Engineer: The target is a DUF6538 domain-containing protein from Comamonadaceae: MNQATVTRFPGVHRRADSGIYQFGLRAPQDLLAHFPSGWAIRASLKTSDLKEANAKAKALHAEWSGMCNSS

The starting nanobody, numbered sequentially along its chain, is: QVQLVESGGGLVQAGGSLRLSCAASGNIHFLISMGWYRQTPGSQRELVATIRVNGGVFAGNTNYVDSVKGRFTISGDNAKNTVYLQMSSLKPEDTAVYYCNLGFRFFVLGIRYDYWGQGTQVTVSS

Predicted structure:
Amino acid sequence: MNQATVTRFPGVHRRADSGIYQFGLRAPQDLLAHFPSGWAIRASLKTSDLKEANAKAKALHAEWSGMCNSS
Amino acid sequence: QVQLVESGGGLVQAGGSLRLSCAASGNIHFLISMGWYRQTPGSQRELVATIRVNGGVFAGNTNYVDSVKGRFTISGDNAKNTVYLQMSSLKPEDTAVYYCNLGFRFFVLGIRYDYWGQGTQVTVSS
């Protein structure tokens, strides 16, 4: 089994003070009026493990994308 | 996609009444609350009133900021996914932009997010 370097999923950031990962997703331009902070998502991933953080962030991104594309 | 339609603002004399409405539609199956916040220039948005949504039904669990208790009533119409804010005994201090807020919970991690209306001006003249 090849071992690959784990990179951060886009929007995943590690907090320096705690080592806990956060996920940020910018609000789309056409919805910006509905998200005055500028963020569609900005939340703790509640983990210090990068692989777990990436999995959670990818799942949140997929759920968000489904909500935006479904009627 | 979520759709949100606000109406009902305007100019009214002190002691008067207004009724705000906020209709939600589209992808709203994870909606857990609806309500209003208000904002004056230079301040952050202040909670005015919220009502809990449970399984697509407006529950009787309401929350109000102290300054509007006894004067404002939030209610919901399940058939229309619409909430109303009945504002009575209006005071000049109630003058603000009122924003409808939709509260949602992601299935993943149970994270709450907020979806905001464009706002409607309420002006109470003395």

All structures and binding effects here are computed predictions, not measurements.

Engineer: What happens with F107L and L109K, both in the binder's CDR3?

Analyst: The pair is predicted to be damaging. In the template, our best design so far, the backbone of Phe107 hydrogen-bonds to target Glu63, and Leu109 rests against target Leu45 and Lys56. The candidate cannot be placed reliably. A lysine near Lys56 might be repelled, but either replacement could be responsible.

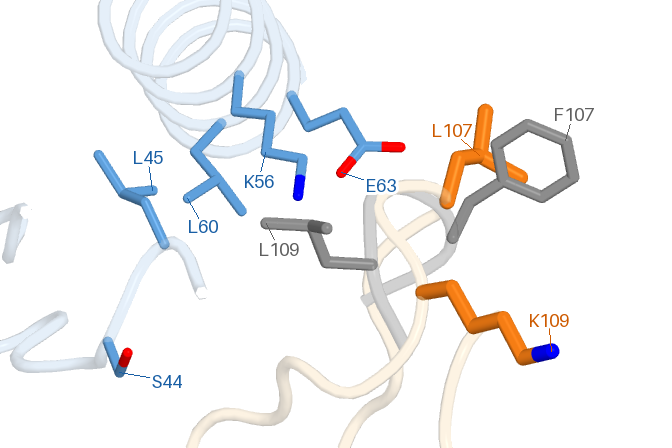
F107L and L109K near target Leu45, Lys56 and Glu63, with old side chains gray, new ones orange and target residues blue. Only one of the repeated predictions is pictured each time, with dashes for its possible hydrogen bonds; the text follows the consensus of the predictions, so the two can differ.

Engineer: And F106L with I111K, in the same loop?

Analyst: That is a large predicted loss, with no dependable binding geometry. The template's Phe106 covers target Ile41, Leu60, Glu63, Trp64 and Met67, while Ile111 meets target Ala43 and Leu60. A charge may suit this mostly nonpolar surface poorly, though the two effects are not separated.

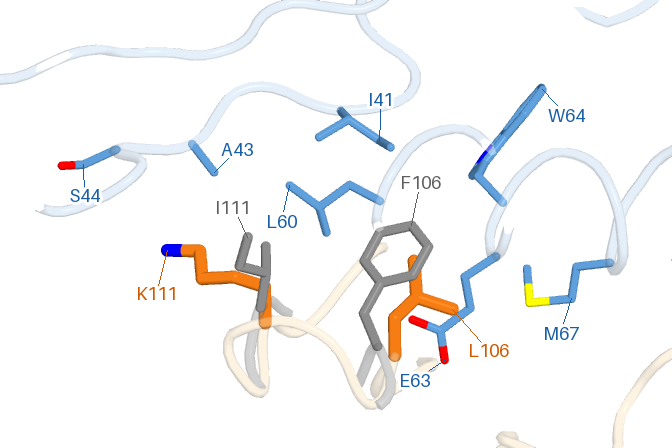
F106L and I111K beside target Ile41, Ala43, Leu60 and Trp64.

Engineer: How about F107H with Y115V?

Analyst: It is inferior by the score, and its placement is uncertain. The template's Tyr115, at the end of CDR3, hydrogen-bonds to target His34 and lies against His34 and Phe35. Valine has neither ring nor hydroxyl, which may matter, but position 107 changes too.

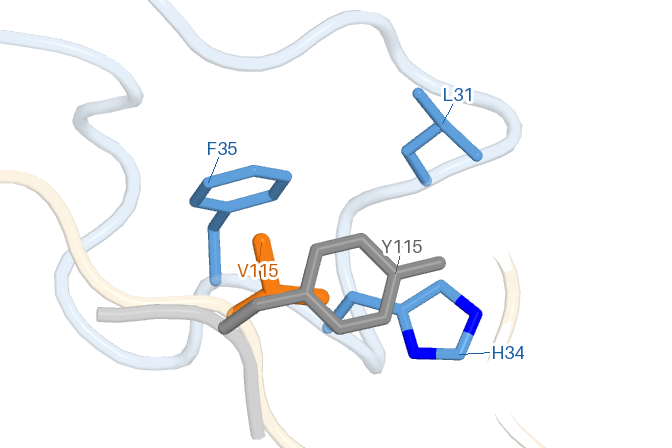
Y115V near target His34 and Phe35.

Engineer: What about F107R with Y115H?

Analyst: These are predicted to destabilize the complex. Arg107 keeps the backbone bond to target Glu63 and adds close contact with it, and binder Asn27 gains a bond to the backbone of target Gly66. His115 still touches target His34 but loses the hydrogen bond and the Phe35 contact, which may outweigh those additions.

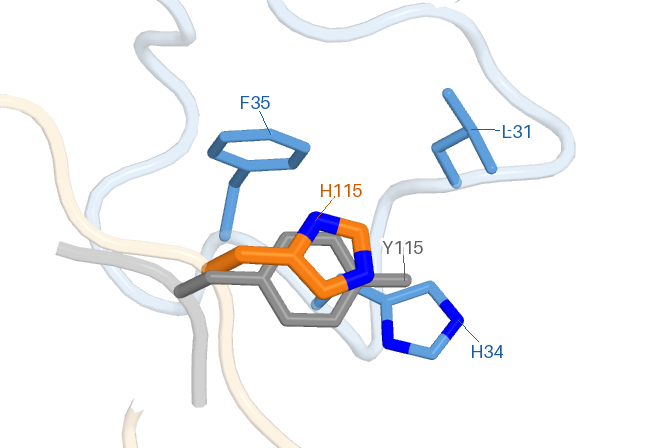
Y115H beside target His34 and Phe35.

Engineer: Suppose V108T is combined with Y115S.

Analyst: The predicted loss is large, and no trustworthy arrangement emerges. The template's Val108, in CDR3, sits against Ala59 and Leu60 on a target helix, with its backbone bonded to Glu63. Threonine puts a hydroxyl at that nonpolar spot, while serine removes the ring at 115.

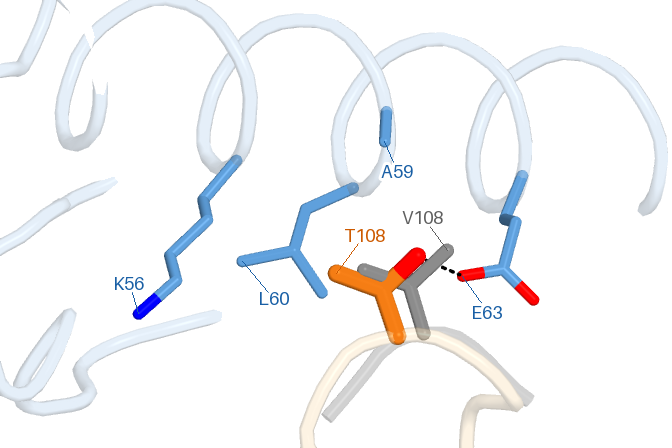
V108T near target Ala59, Leu60 and Glu63.

Engineer: And F107Y together with Y115H?

Analyst: That candidate is far inferior by the score. Its position on the target is unresolved, so I cannot tell what becomes of the binder's bonds to target Glu63 and His34, or divide the effect between the replacements.

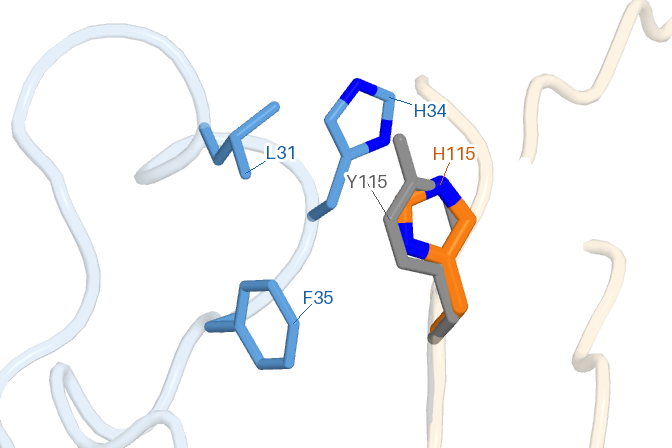
Y115H near target His34 and Phe35, with the candidate laid onto the template's pose.

Engineer: What does Y115S do alone?

Analyst: It is predicted to be severely damaging, leaving no reliable model of the complex. Serine keeps a hydroxyl but presumably lacks the reach and surface to engage target His34 and Phe35. This replacement could by itself account for the loss seen alongside V108T.

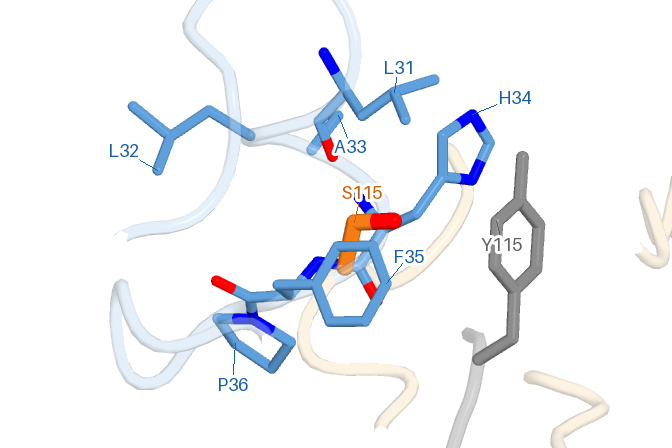
Y115S near target His34, Phe35 and Pro36, with the candidate overlaid on the template's pose.

Engineer: What about its neighbor, with D114N?

Analyst: D114N is predicted to be tolerated, with essentially no change, so the template stays. Aspartate and asparagine both only graze target His34 and Phe35, suggesting that the charge contributes little.

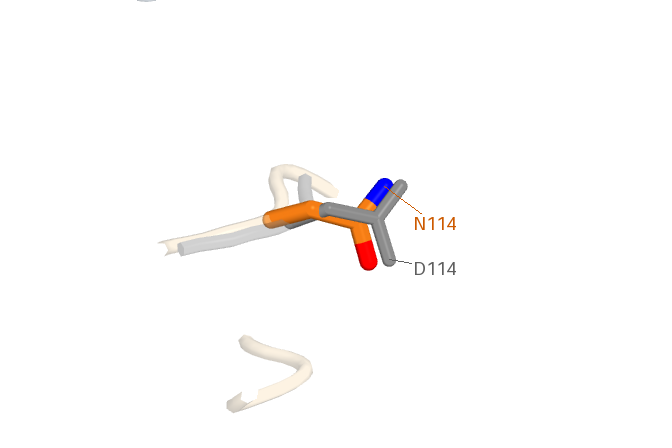
D114N, with no target residue close enough to be drawn.

Engineer: And Y115H on its own?

Analyst: It gives a large predicted loss and an uncertain placement. Histidine is aromatic but shorter and more polar than tyrosine, so a ring alone apparently does not satisfy target His34 and Phe35. The contacts do not settle why the loss is milder with F107R.

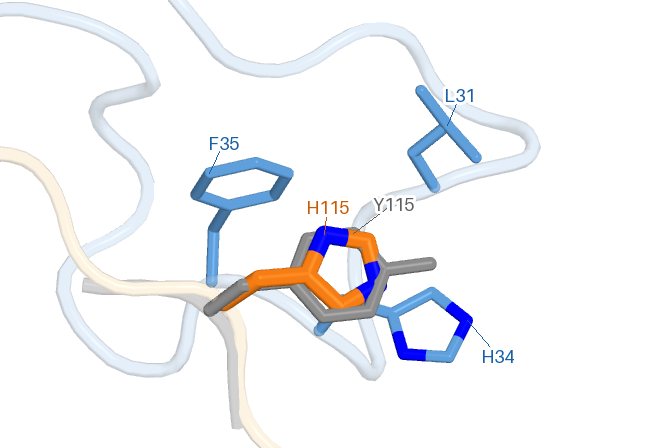
Y115H next to target His34 and Phe35.

Engineer: How does D114E fare?

Analyst: It is about level by the score and is not adopted. The longer acid still only skims target His34 and Phe35, consistent with a position at the margin of the interface.

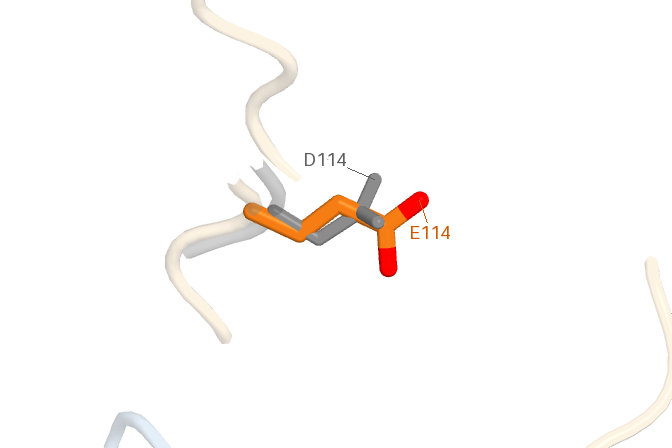
D114E, with no target residue near enough to appear.

Engineer: What about F30S in CDR1, with F106L?

Analyst: This is a predicted gain, and the candidate becomes the template. Phe30 scarcely reaches target Glu63, whereas Ser30 contacts target Met67. Leu106 keeps target Glu63 and Met67 but gives up Ile41, Leu60 and Trp64.

Nearby, binder Gln1 trades its backbone bond with target Ser70 for contact with Cys68, and binder Val2 forms a backbone bond with target Met67. Binder Asn27 shifts its bond from the backbone of Met67 to that of Gly66. Smaller side chains may let the binder settle differently against this helix, though neither replacement earns the credit alone. The earlier loss with I111K evidently does not rule out leucine at 106.

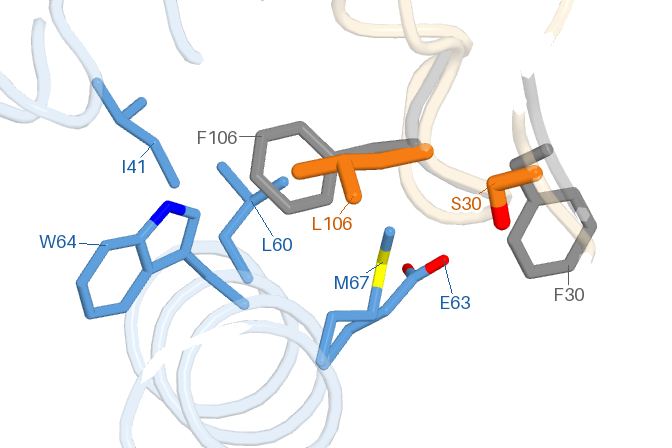
F30S and F106L around target Glu63, Trp64 and Met67.

Engineer: On that template, what does F104L do in CDR3?

Analyst: It is predicted to be neutral, and Phe104 stays. Leucine largely loses the ring's contact with target Met67. Binder Gln1 and Asn27 return to their earlier bonds, Asn27 also touches target Ser70, and Val2 loses its bond. These exchanges may roughly cancel.

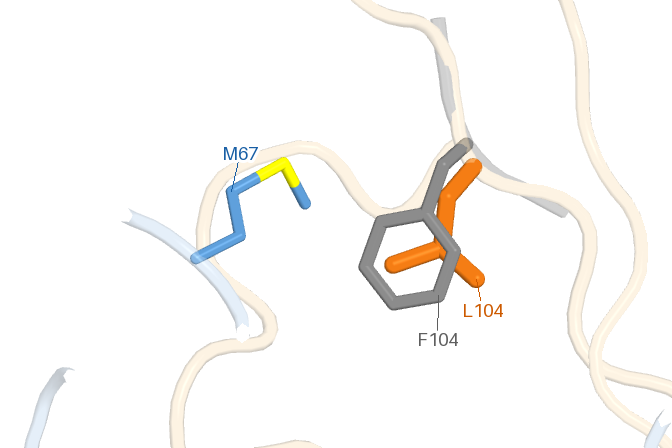
F104L beside target Met67.

Engineer: And V108K with L109W?

Analyst: They are predicted to destabilize the complex greatly, and the binder has no dependable placement. Lysine brings charge to where valine meets target Ala59 and Leu60, and tryptophan brings bulk to where leucine meets target Leu45 and Lys56. Either could disturb the fit.

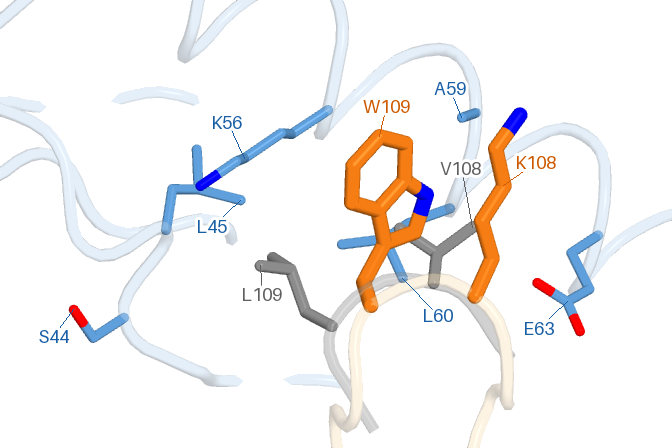
V108K and L109W near target Leu45, Lys56, Ala59 and Leu60.

Engineer: What happens with Y113V, also in CDR3?

Analyst: It is predicted to be advantageous and is carried forward. Tyr113 touches target Phe35, Trp64, Met67 and Cys68, while valine retains only Phe35. The contacts do not explain the gain, although a compact nonpolar side chain might relieve crowding.

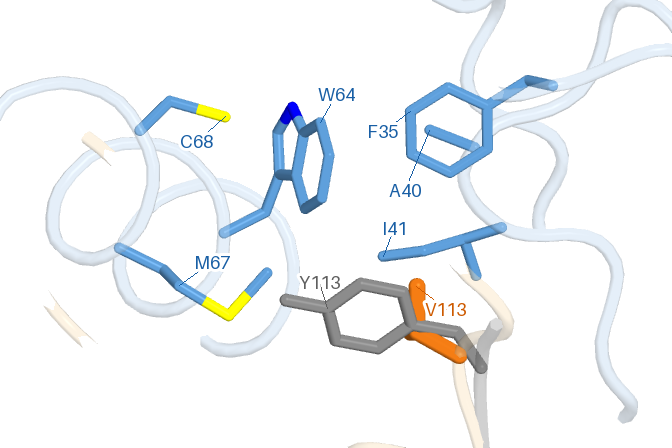
Y113V among target Phe35, Trp64, Met67 and Cys68.

Engineer: How about F107H with I111Y?

Analyst: The candidate is superior by the score, so both replacements enter the template. His107 preserves the backbone bond to target Glu63. Tyr111 keeps isoleucine's contacts with target Ala43 and Leu60, extends to Ile41 and Arg42, and hydrogen-bonds to the backbone of Arg42. Binder Leu106 also reaches target Trp64, and Val113 reaches Trp64 and Met67.

Tyrosine plausibly suits this target strand because its ring covers nonpolar surface while its hydroxyl can meet exposed backbone. Its contribution is not isolated from that of His107, however.

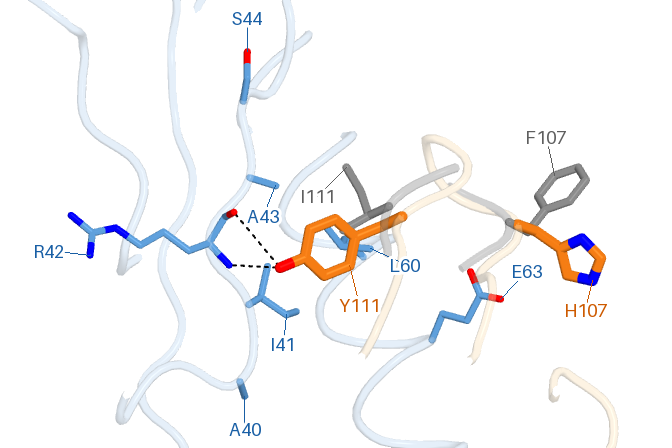
F107H and I111Y near target Ile41, Arg42, Ala43, Leu60 and Glu63.

Engineer: What comes of L109Q with Y115W?

Analyst: A predicted loss. Gln109 exchanges leucine's contacts with target Leu45 and Lys56 for a bond to the backbone of Ser44. Trp115 retains tyrosine's interactions and spreads to target Leu31, Trp64, Met67 and Cys68. Meanwhile, binder Leu106 loses Trp64 and Met67, and Tyr111 loses target Leu60. The larger ring may displace its neighbors, or the missing leucine may loosen the loop.

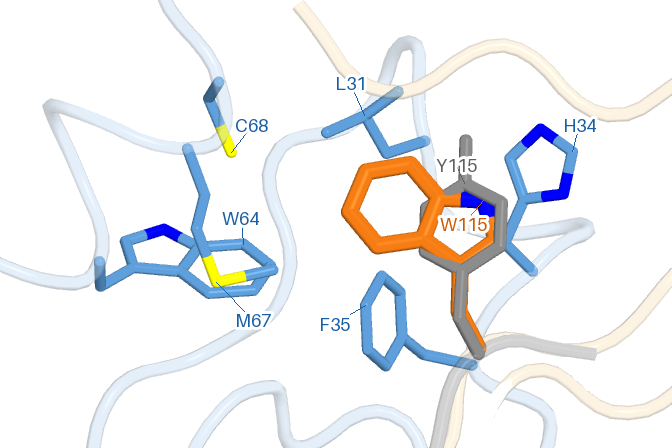
Y115W among target His34, Phe35, Trp64 and Met67.

Engineer: And H107R with Y111P?

Analyst: That is predicted to be highly damaging. Arg107 keeps the backbone bond to target Glu63 and touches Ala59. Pro111 retains target Ala43 and Leu60 but loses Ile41, Arg42 and the hydrogen bond. Binder Val108 also leaves Ala59 and Leu60, and Leu106 leaves Trp64. New contacts from binder Val2, Ser30 and Leu106 do not compensate. Proline may distort the loop as well as uncover the strand, though arginine could contribute.

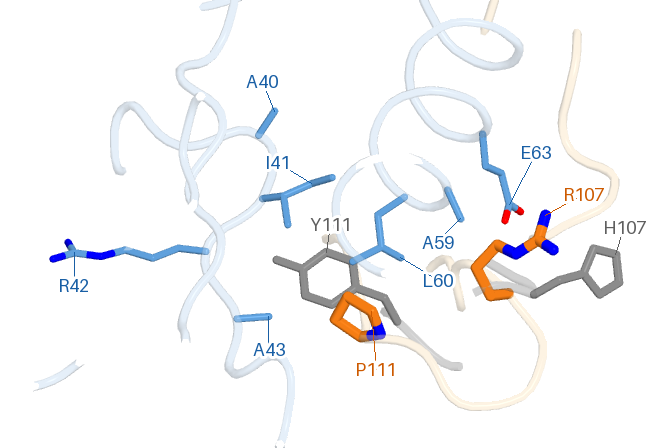
H107R and Y111P near target Ile41, Arg42, Ala43, Ala59 and Glu63.

Engineer: What about V108Y with Y115L?

Analyst: By the score, it is much inferior. Tyr108 keeps valine's contacts and adds target Lys56, while Leu115 touches target His34 and Phe35 without the hydrogen bond. Despite new contacts from binder Gln1 and Leu109, binder Arg45, Leu106 and Tyr111 lose target Pro36, Met67 and Leu60, respectively. Both the missing bond and the bulk at 108 are plausible causes.

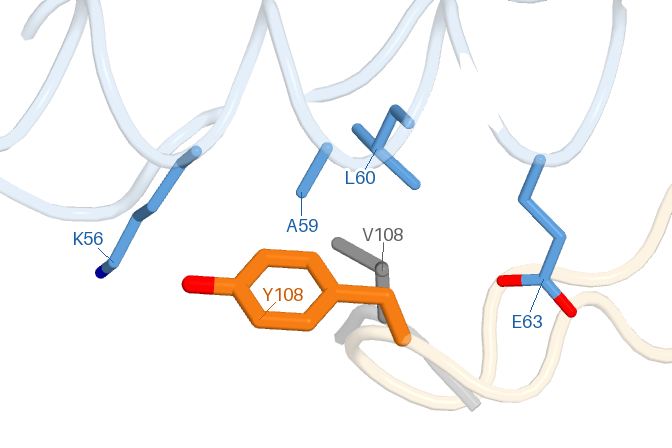
V108Y against target Lys56, Ala59, Leu60 and Glu63.

Engineer: And F104V with V108I?

Analyst: The pair is predicted to destabilize the complex. Val104 still meets target Met67, and Ile108 keeps valine's interactions while pressing closer to target Glu63. Binder Gln1 and Leu4 gain contacts, but Arg45, Leu106 and Tyr111 lose target Pro36, Trp64 and Leu60, respectively. Even modest size changes may shift the loop, though I cannot assign this to either replacement.

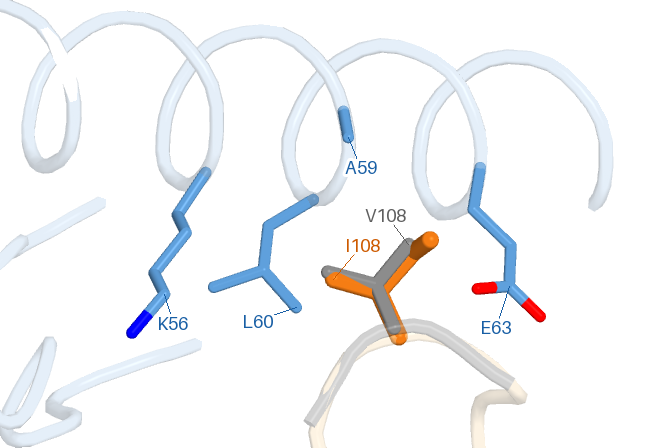
V108I beside target Ala59, Leu60 and Glu63.

Engineer: Which design is best overall?

Analyst: The template carrying F30S, F106L, F107H, I111Y and Y113V. It is far superior to the start by the score, and its interface is predicted with confidence. Its sequence is: QVQLVESGGGLVQAGGSLRLSCAASGNIHSLISMGWYRQTPGSQRELVATIRVNGGVFAGNTNYVDSVKGRFTISGDNAKNTVYLQMSSLKPEDTAVYYCNLGFRLHVLGYRVDYWGQGTQVTVSS

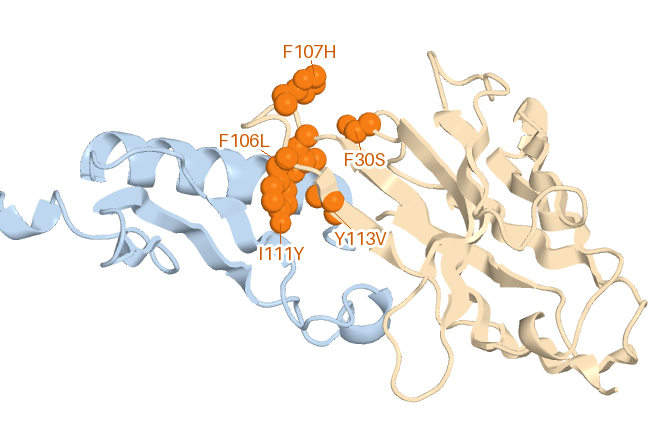
The whole final complex, with the target pale blue, the binder pale orange and side chains that differ from the start as orange spheres.

Engineer: So what does this target want from a binder?

Analyst: The predictions favor a largely nonpolar CDR3 secured by a few hydrogen bonds. Tyrosine at binder position 115 has the clearest support, supplying a ring for target His34 and Phe35 and a bond to His34. In the framework, binder Trp116 engages target His34 and Pro36, and Arg45 also meets Pro36.

Along the target helix from Ala59 to Met67, they favor compact nonpolar side chains in the binder: valine at 108 and 113, and leucine at 106 paired with serine at 30. The backbones of 107 and 108 bond to target Glu63, while binder Phe104 and Asn27 contact Met67. Leucine at 109 covers target Leu45 and Lys56, and tyrosine at 111, adopted with His107, suits the strand from Ile41 to Ala43. Position 114 accepts conservative replacements.

The predictions argue against serine or histidine at 115. On the weaker evidence of paired replacements, they also disfavor other residues there, lysine at 108, 109 or 111, proline at 111, and extra bulk at 108 or 109. Added contacts at one position are not predicted to be enough when neighboring residues lose theirs.